Client: What is the target, and where is the site?

Consultant: It is a bacterial thioredoxin-dependent peroxiredoxin, an enzyme that reduces peroxides. The site consists mostly of loops, with a few helical residues.

Client: Here are the sequences.

Target: MQSGELAPDFELTDQHGTPRSLSGLLTGGLVVLFFYPAAMTAGCGAENRHFRDLANRFATLGAQPVGVSPDPVDKQSRFAAENSLEFPLLSDRDAEVARGFGVRRGFGPLPVKRHTFVLDRDRRVLHVIRSEFRMAAHADRAIEFLRARN

Starting nanobody: EVQLVESGGGLVQPGGSLRLSCAASGRLDGLIFVGWYRQAPGKGRELVAGIRVYTDRTGYADSVKGRFTISRDNAKNTLYLQMNSLRPEDTAVYYCAFVFDYWGGDEVILRTYWGQGTLVTVSS

Predicted structure:
Amino acid sequence: MQSGELAPDFELTDQHGTPRSLSGLLTGGLVVLFFYPAAMTAGCGAENRHFRDLANRFATLGAQPVGVSPDPVDKQSRFAAENSLEFPLLSDRDAEVARGFGVRRGFGPLPVKRHTFVLDRDRRVLHVIRSEFRMAAHADRAIEFLRARN
Amino acid sequence: EVQLVESGGGLVQPGGSLRLSCAASGRLDGLIFVGWYRQAPGKGRELVAGIRVYTDRTGYADSVKGRFTISRDNAKNTLYLQMNSLRPEDTAVYYCAFVFDYWGGDEVILRTYWGQGTLVTVSS
């Protein structure tokens, strides 16, 4: 999925058991939707904590981080509690939302690609960050894009 | 450091069965995936069956679905591949693999440990 494309809407359950839709999340502003393969891994922890540490910067830029992974709700809840994550962590058990975004992998070590999408309220993709190994790149490049938009 | 020891390969007739074992020793912190790969002569190594550790989801290559079953005994740190209804095209060296992710300061490092390989020959 590339910049300028229309992202599919979806509904997934967050770490608190609350249903969240992409269109519903977008009523509050821009969404920085980031896919990660597994909660409770070193890389996914580092990625999520970096988004957490930059939460005030995202809020100032009118954007909200939202994480998506194939983990069940109870694992996302534990992950959020252990890492003090307050933004939504969505449970995509069969990676069907990931498939709609073109980031689901076949079977193998990593079920989803580490892609981050900056989305506007019409569900249009404004920017895509692709980094499998540099965990800070996702939040940093999203902020860089959002600042340059002004 | 992780060491992997495969066993259970051999010569079998078409339609026969074999069970491969892979015993792991060492520290398993950071383990994200375990699987069986195979390499036939003149071909690349291909993933046959795998388990994603954090979700316990299994996956199989299309060529082996319904015939092969991957399983794991966490108490013994041992990975298994039950191979039924074997065909001549299943002839290969089979490797177990344990895949880890490590945090290397500013990036993730993926590390795969491989066993020595065990030969499976299916011949009539």
């Amino acid at each position: 999925m590339q910049s300028g494309e229309l992202a599919p809407d979806f509904e997934l359950t967050d770490q608190h058991g609350t249903p969240r839709s992409l269109s519903g999340l977008l009523t509050g502003g821009l969404v920085v939707l980031f896919f990660y393969p597994a909660a409770m891994t070193a890389g996914c922890g580092a990625e999520n904590r970096h988004f957490r540490d930059l939460a005030n910067r995202f809020a100032t830029l009118g954007a909200q981080p939202v994480g998506v992974s194939p983990d069940p709700v109870d694992k996302q809840s534990r992950f959020a509690a252990e890492n003090s994550l307050e933004f939504p962590l969505l449970s995509d058990r069969d990676a069907e939302v990931a498939r709609g975004f073109g980031v689901r992998r076949g079977f193998g070590p990593l079920p989803v690609k580490r892609h981050t999408f900056v989305l506007d309220r019409d569900r249009r993709v404004l920017h895509v960050i692709r980094s499998e190994f540099r965990m800070a790149a996702h939040a940093d490049r999203a902020i860089e894009f959002l600042r340059a938009r002004n | 450091e992780v060491q992997l020891v495969e066993s259970g390969g051999g010569l079998v007739q078409p339609g026969g069965s074999l069970r491969l074992s892979c015993a792991a020793s060492g520290r398993l912190d950071g383990l994200i995936f375990v699987g069986w790969y195979r390499q036939a002569p003149g071909k690349g190594r291909e993933l046959v069956a795998g388990i994603r550790v954090y979700t316990d989801r299994t996956g199989y290559a299309d060529s082996v679905k319904g015939r092969f079953t991957i399983s794991r005994d966490n108490a013994k740190n041992t990975l298994y591949l039950q191979m039924n209804s074997l065909r001549p095209e299943d002839t290969a060296v089979y490797y177990c693999a344990f895949v880890f992710d490590y945090w290397g300061g500013d990036e993730v490092i993926l590390r795969t440990y491989w066993g020595q390989g065990t030969l499976v020959t299916v011949s009539s």

Consultant: Numbering runs sequentially along each chain, with no antibody scheme. All structures and binding effects here are computed predictions, not measurements. Each variant is compared with the template, the best design so far.

Client: Would R52K, in CDR2, likely compromise the binder's hold?

Consultant: Yes, the predicted hold is far weaker. Binder Arg52 hydrogen-bonds to the backbone of target Gly106 and Gly108 and rests against Phe107 and Pro111. Lysine keeps the charge, yet the variant cannot be placed reliably.

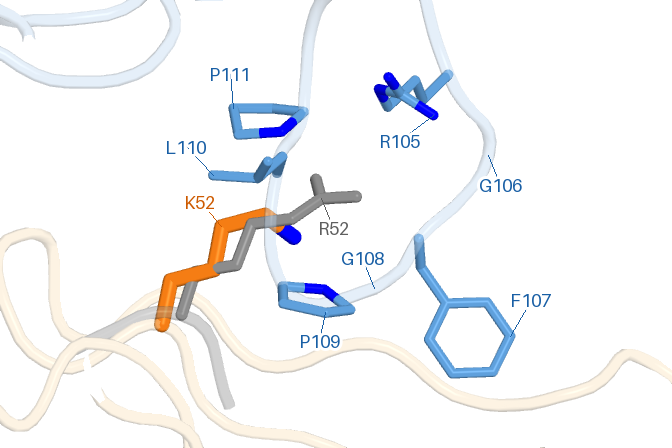
R52K beside target Gly106 to Pro111, with the old side chain gray, the new one orange and target residues blue. These views use one predicted model apiece and draw its polar contacts as dashes; the text follows the consensus of the predictions, so the two can differ.

Client: How does predicted affinity change with G59Y, also in CDR2?

Consultant: It falls sharply. Binder Gly59 only grazes target Phe107, and with tyrosine no dependable binding arrangement emerges. The ring may need more room than is available.

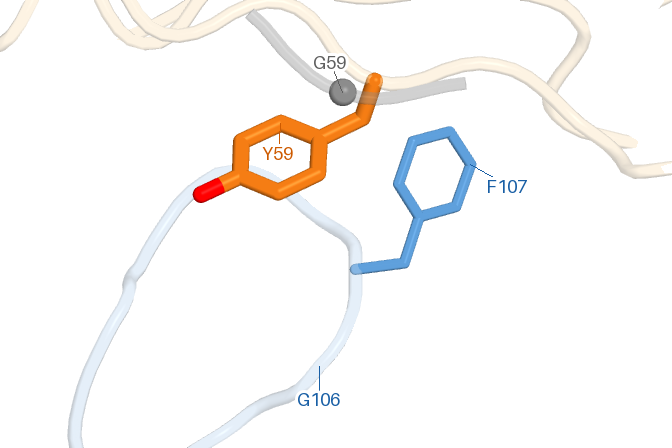
G59Y beside target Gly106 and Phe107.

Client: Would ordering R52P give me a better binder?

Consultant: No, a predicted equivalent. Proline makes no lasting target contact. Elsewhere, binder Ile32 meets target Thr41, and binder Asp56 forms a salt bridge with target Arg93, while binder Arg57 loses both its bridge to Asp94 and its like-charge encounter with Arg93. These shifts may compensate, so arginine is not indispensable, though why lysine fares so differently is unclear.

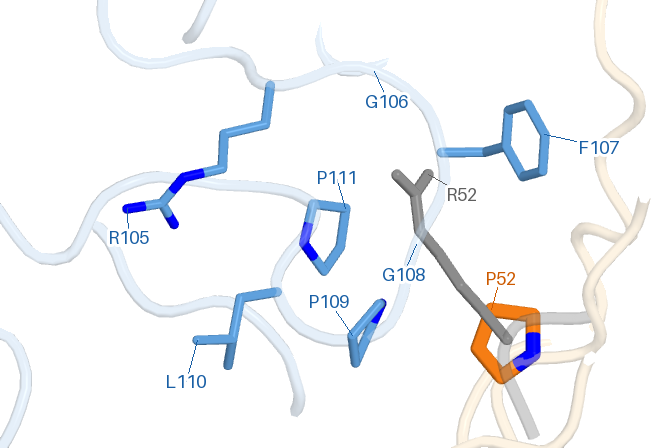
R52P beside target Gly106 to Pro111.

Client: Should V108A, in CDR3, be considered a gain-of-binding variant?

Consultant: No, it is predicted to lose binding. Binder Val108 nestles against target Gly43 and Met135 and shares a backbone hydrogen bond with Phe133. Alanine leaves the placement uncertain, suggesting that valine's nonpolar bulk helps seat the loop.

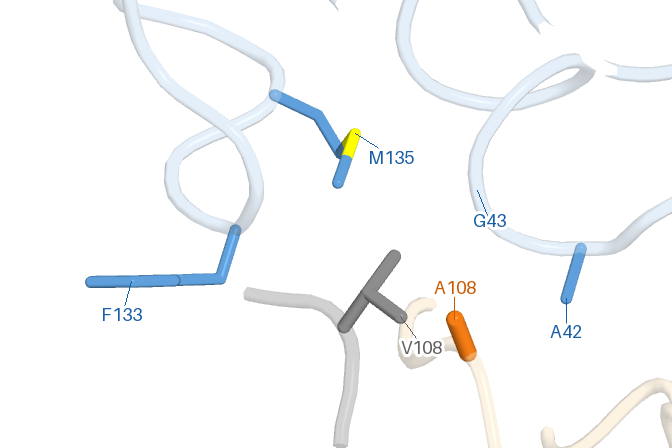
V108A with target Gly43, Phe133 and Met135.

Client: Is R57T, in CDR2, worth synthesizing for tighter binding?

Consultant: Probably not; predicted binding looks unchanged. Binder Arg57 pairs with target Asp94 and hydrogen-bonds to the Arg93 backbone, but sits near Arg93's positive charge. Threonine gives up all of this, perhaps shedding attraction and repulsion in similar measure.

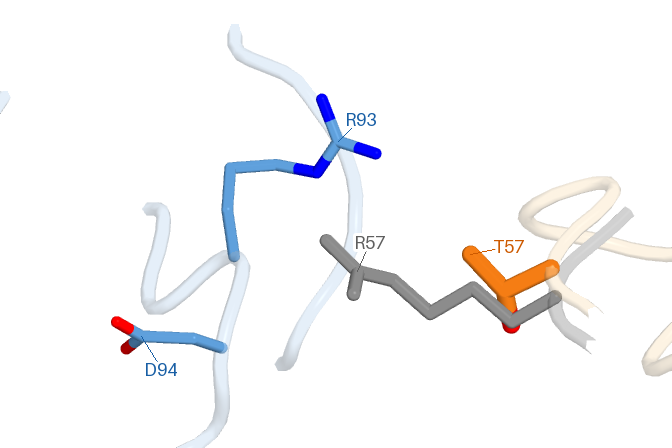
R57T near target Arg93 and Asp94.

Client: Does R57Q enhance binding?

Consultant: No, modelled binding is essentially unaltered. Glutamine keeps the hydrogen bond to target Arg93's backbone without either charge interaction. Since threonine does as well without that bond, it probably contributes little.

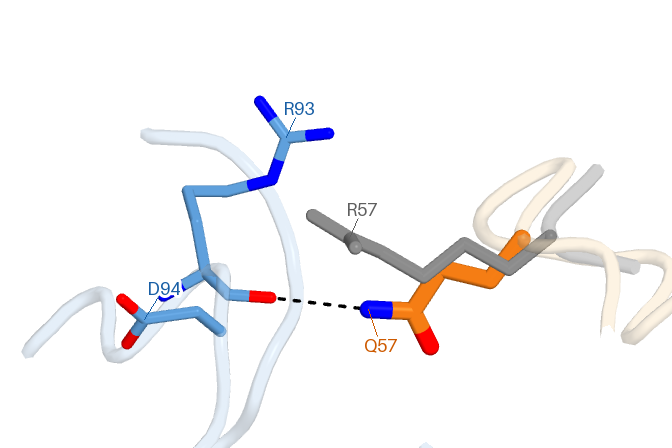
R57Q near target Arg93 and Asp94.

Client: Would W103L, in CDR3, loosen the hold?

Consultant: Unlikely; it is predicted to tighten. Binder Trp103 lies against target Ala46 and Met135, whereas leucine lies against Ala42 and Ala46. A smaller aliphatic side chain may fit these helical alanines more snugly. This variant becomes the template.

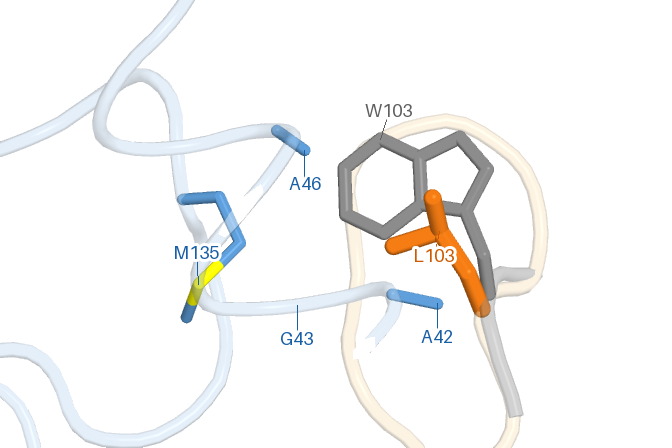
W103L with target Ala42, Ala46 and Met135.

Client: Describe the change in predicted affinity from R57K.

Consultant: It holds steady. In this template, binder Arg57 bridges to target Asp94 and lies close to the like-charged Arg93. Lysine instead hydrogen-bonds to the Arg93 backbone. The position again seems permissive.

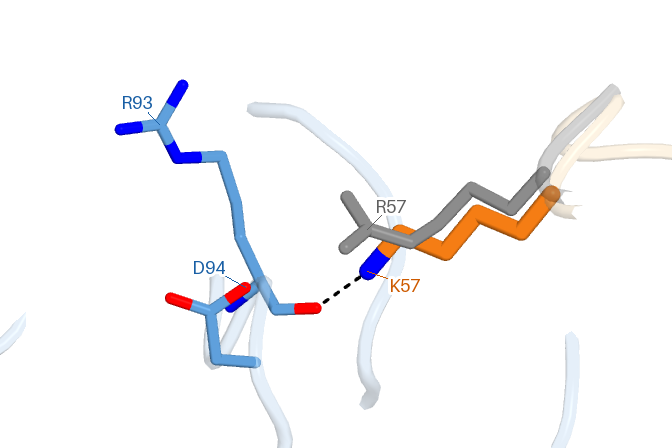
R57K near target Arg93 and Asp94.

Client: Would I get a better binder by ordering T55S, in CDR2?

Consultant: Yes, a better one is predicted. Neither threonine nor serine at binder position 55 touches the target consistently, so contacts do not explain the gain. The mutation joins W103L in the template.

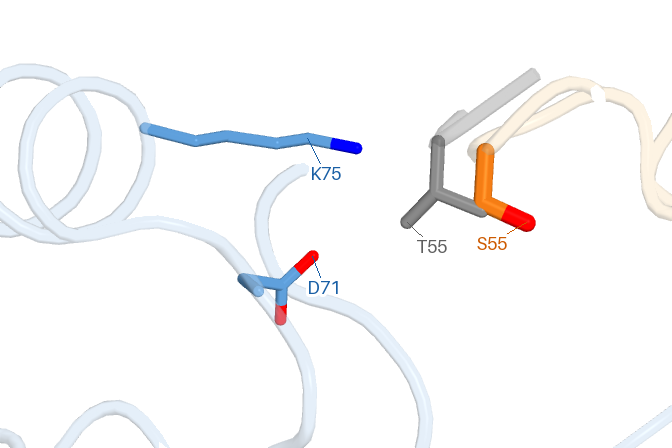
T55S with target Asp71 and Lys75.

Client: Does E107R, in CDR3, count as a gain of binding?

Consultant: No, the predicted effect is neutral. Binder Glu107 leans on target Phe133 and Arg134. Arginine touches only Arg134 and brings like charges together, apparently at little cost.

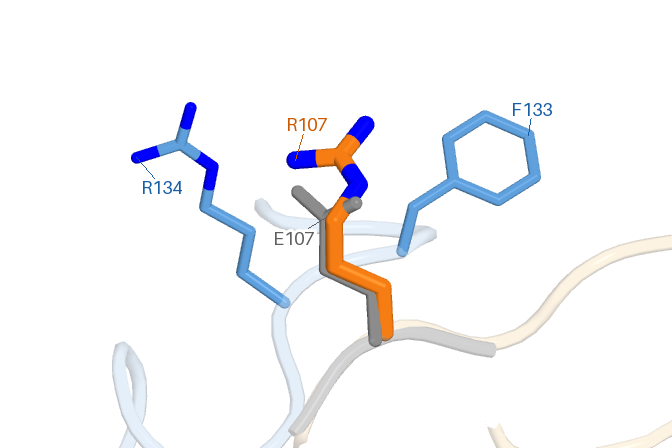
E107R beside target Phe133 and Arg134.

Client: Is F33I, in CDR1, worth making for a tighter grip?

Consultant: No, it is predicted to bind far worse. Binder Phe33 sits against target Gly108 and Pro109, and the isoleucine variant has no trustworthy placement. Aromatic rings stack well on proline and exposed backbone, which a branched side chain may be unable to mimic.

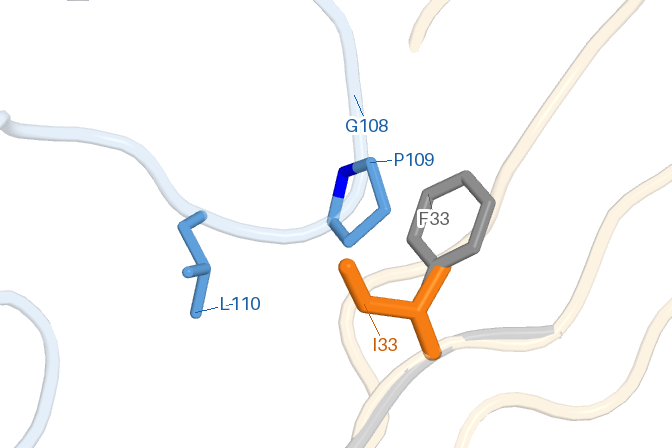
F33I, laid onto the earlier design's pose, with target Gly108, Pro109 and Leu110.

Client: Does E107M strengthen binding?

Consultant: No, predicted binding stays about level. Like glutamate, methionine lies against target Phe133 and Arg134. With negative, positive and neutral side chains faring alike, charge seems unimportant at this binder position.

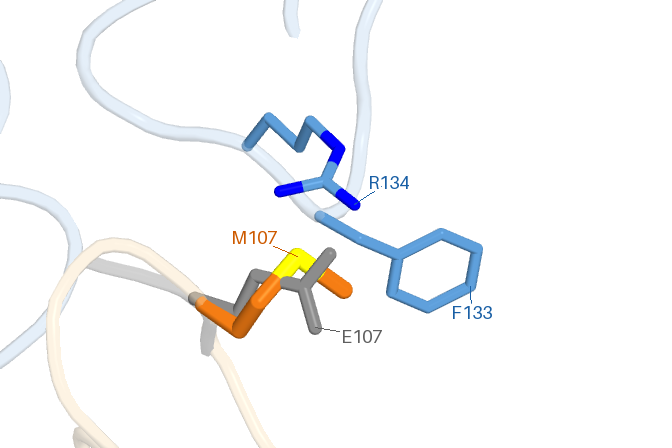
E107M beside target Phe133 and Arg134.

Client: Is G50Q, in CDR2, likely to compromise the hold?

Consultant: Unlikely; the predicted hold stays about the same. Binder Gly50 just brushes target Phe107, while glutamine settles against it and hydrogen-bonds to the Gly108 backbone. The added contacts bring no clear benefit, so glycine stays.

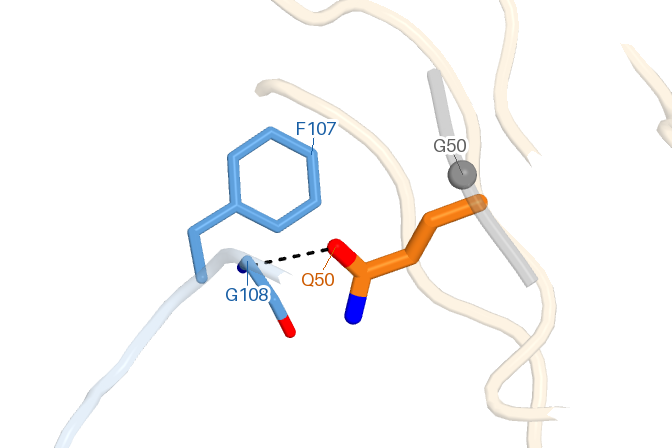
G50Q beside target Phe107 and Gly108.

Client: What happens to predicted affinity with D101E, in CDR3?

Consultant: It rises. Binder Asp101 only skims target Thr41, Ala42, Gly43 and Arg114. Glutamate forms a salt bridge with Arg114 and a hydrogen bond to the Gly43 backbone, probably because its extra methylene brings the carboxylate within reach. The template takes this mutation too.

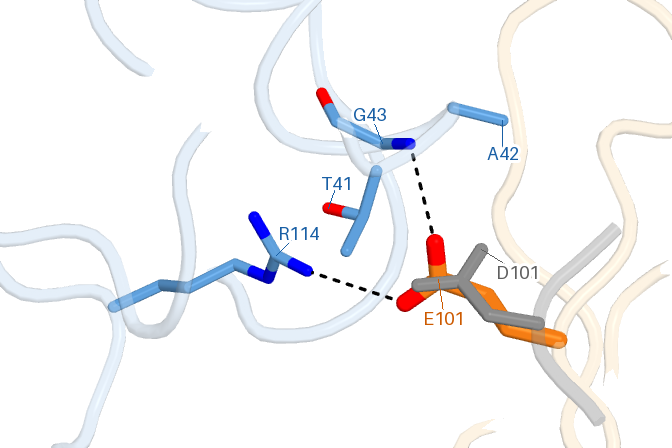
D101E with target Thr41, Ala42, Gly43 and Arg114.

Client: Would ordering F33D improve on my current binder?

Consultant: No, a much worse binder is predicted. The binder's ring on target Gly108 and Pro109 is gone, and no convincing complex results. A short, charged side chain is probably a poor cover for this nonpolar patch.

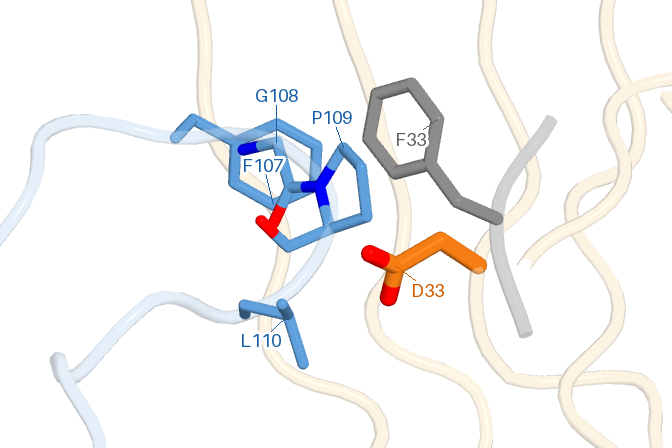
F33D beside target Phe107 to Leu110.

Client: Is F33Q a gain-of-binding variant?

Consultant: No, it loses heavily in predicted binding. Glutamine still contacts target Gly108 and Pro109, and even adds a hydrogen bond to the Gly108 backbone. Contact alone seems insufficient: all the replacements tried lack phenylalanine's aromatic face, which may be what matters.

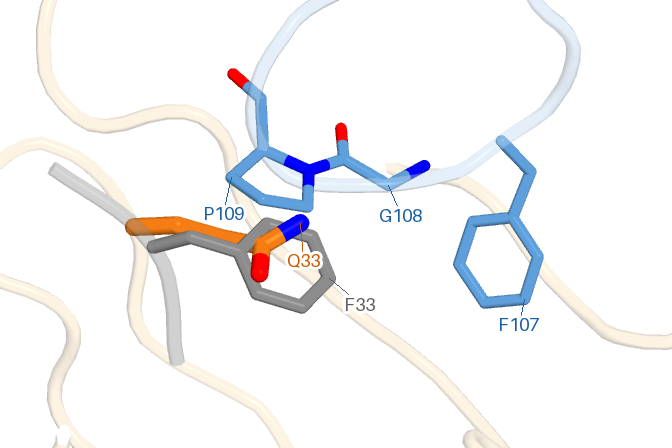
F33Q beside target Phe107, Gly108 and Pro109.

Client: Which design is best overall?

Consultant: The template carrying T55S, D101E and W103L. It is predicted to bind far better than the start, with moderate confidence in the modelled interface.

Final nanobody: EVQLVESGGGLVQPGGSLRLSCAASGRLDGLIFVGWYRQAPGKGRELVAGIRVYSDRTGYADSVKGRFTISRDNAKNTLYLQMNSLRPEDTAVYYCAFVFEYLGGDEVILRTYWGQGTLVTVSS

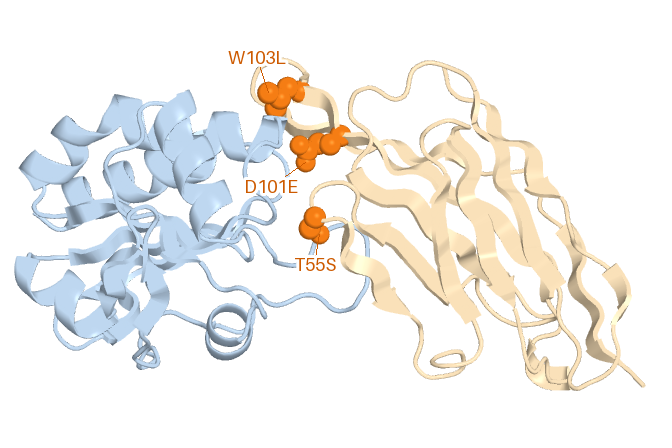
The final complex, with the target pale blue, the binder pale orange and side chains that differ from the start as orange spheres.

Client: What does this target want from a binder?

Consultant: The predictions favor an aromatic ring at binder position 33 over target Gly108 and Pro109, a glutamate at 101 that reaches target Arg114 and Gly43, and a medium-sized aliphatic residue at 103 against target Ala42 and Ala46. They prefer valine to alanine at binder 108, beside target Phe133 and Met135, and serine to threonine at binder 55, for unclear reasons.

Binder Arg52 engages the target's loop backbone at Gly106 and Gly108, although proline is tolerated. Binder positions 57 and 107 accept varied chemistry, and 50 accepts glutamine, all without gain. The predictions argue against removing the binder's ring at 33, shrinking Val108, or placing lysine at 52 or bulky tyrosine at 59.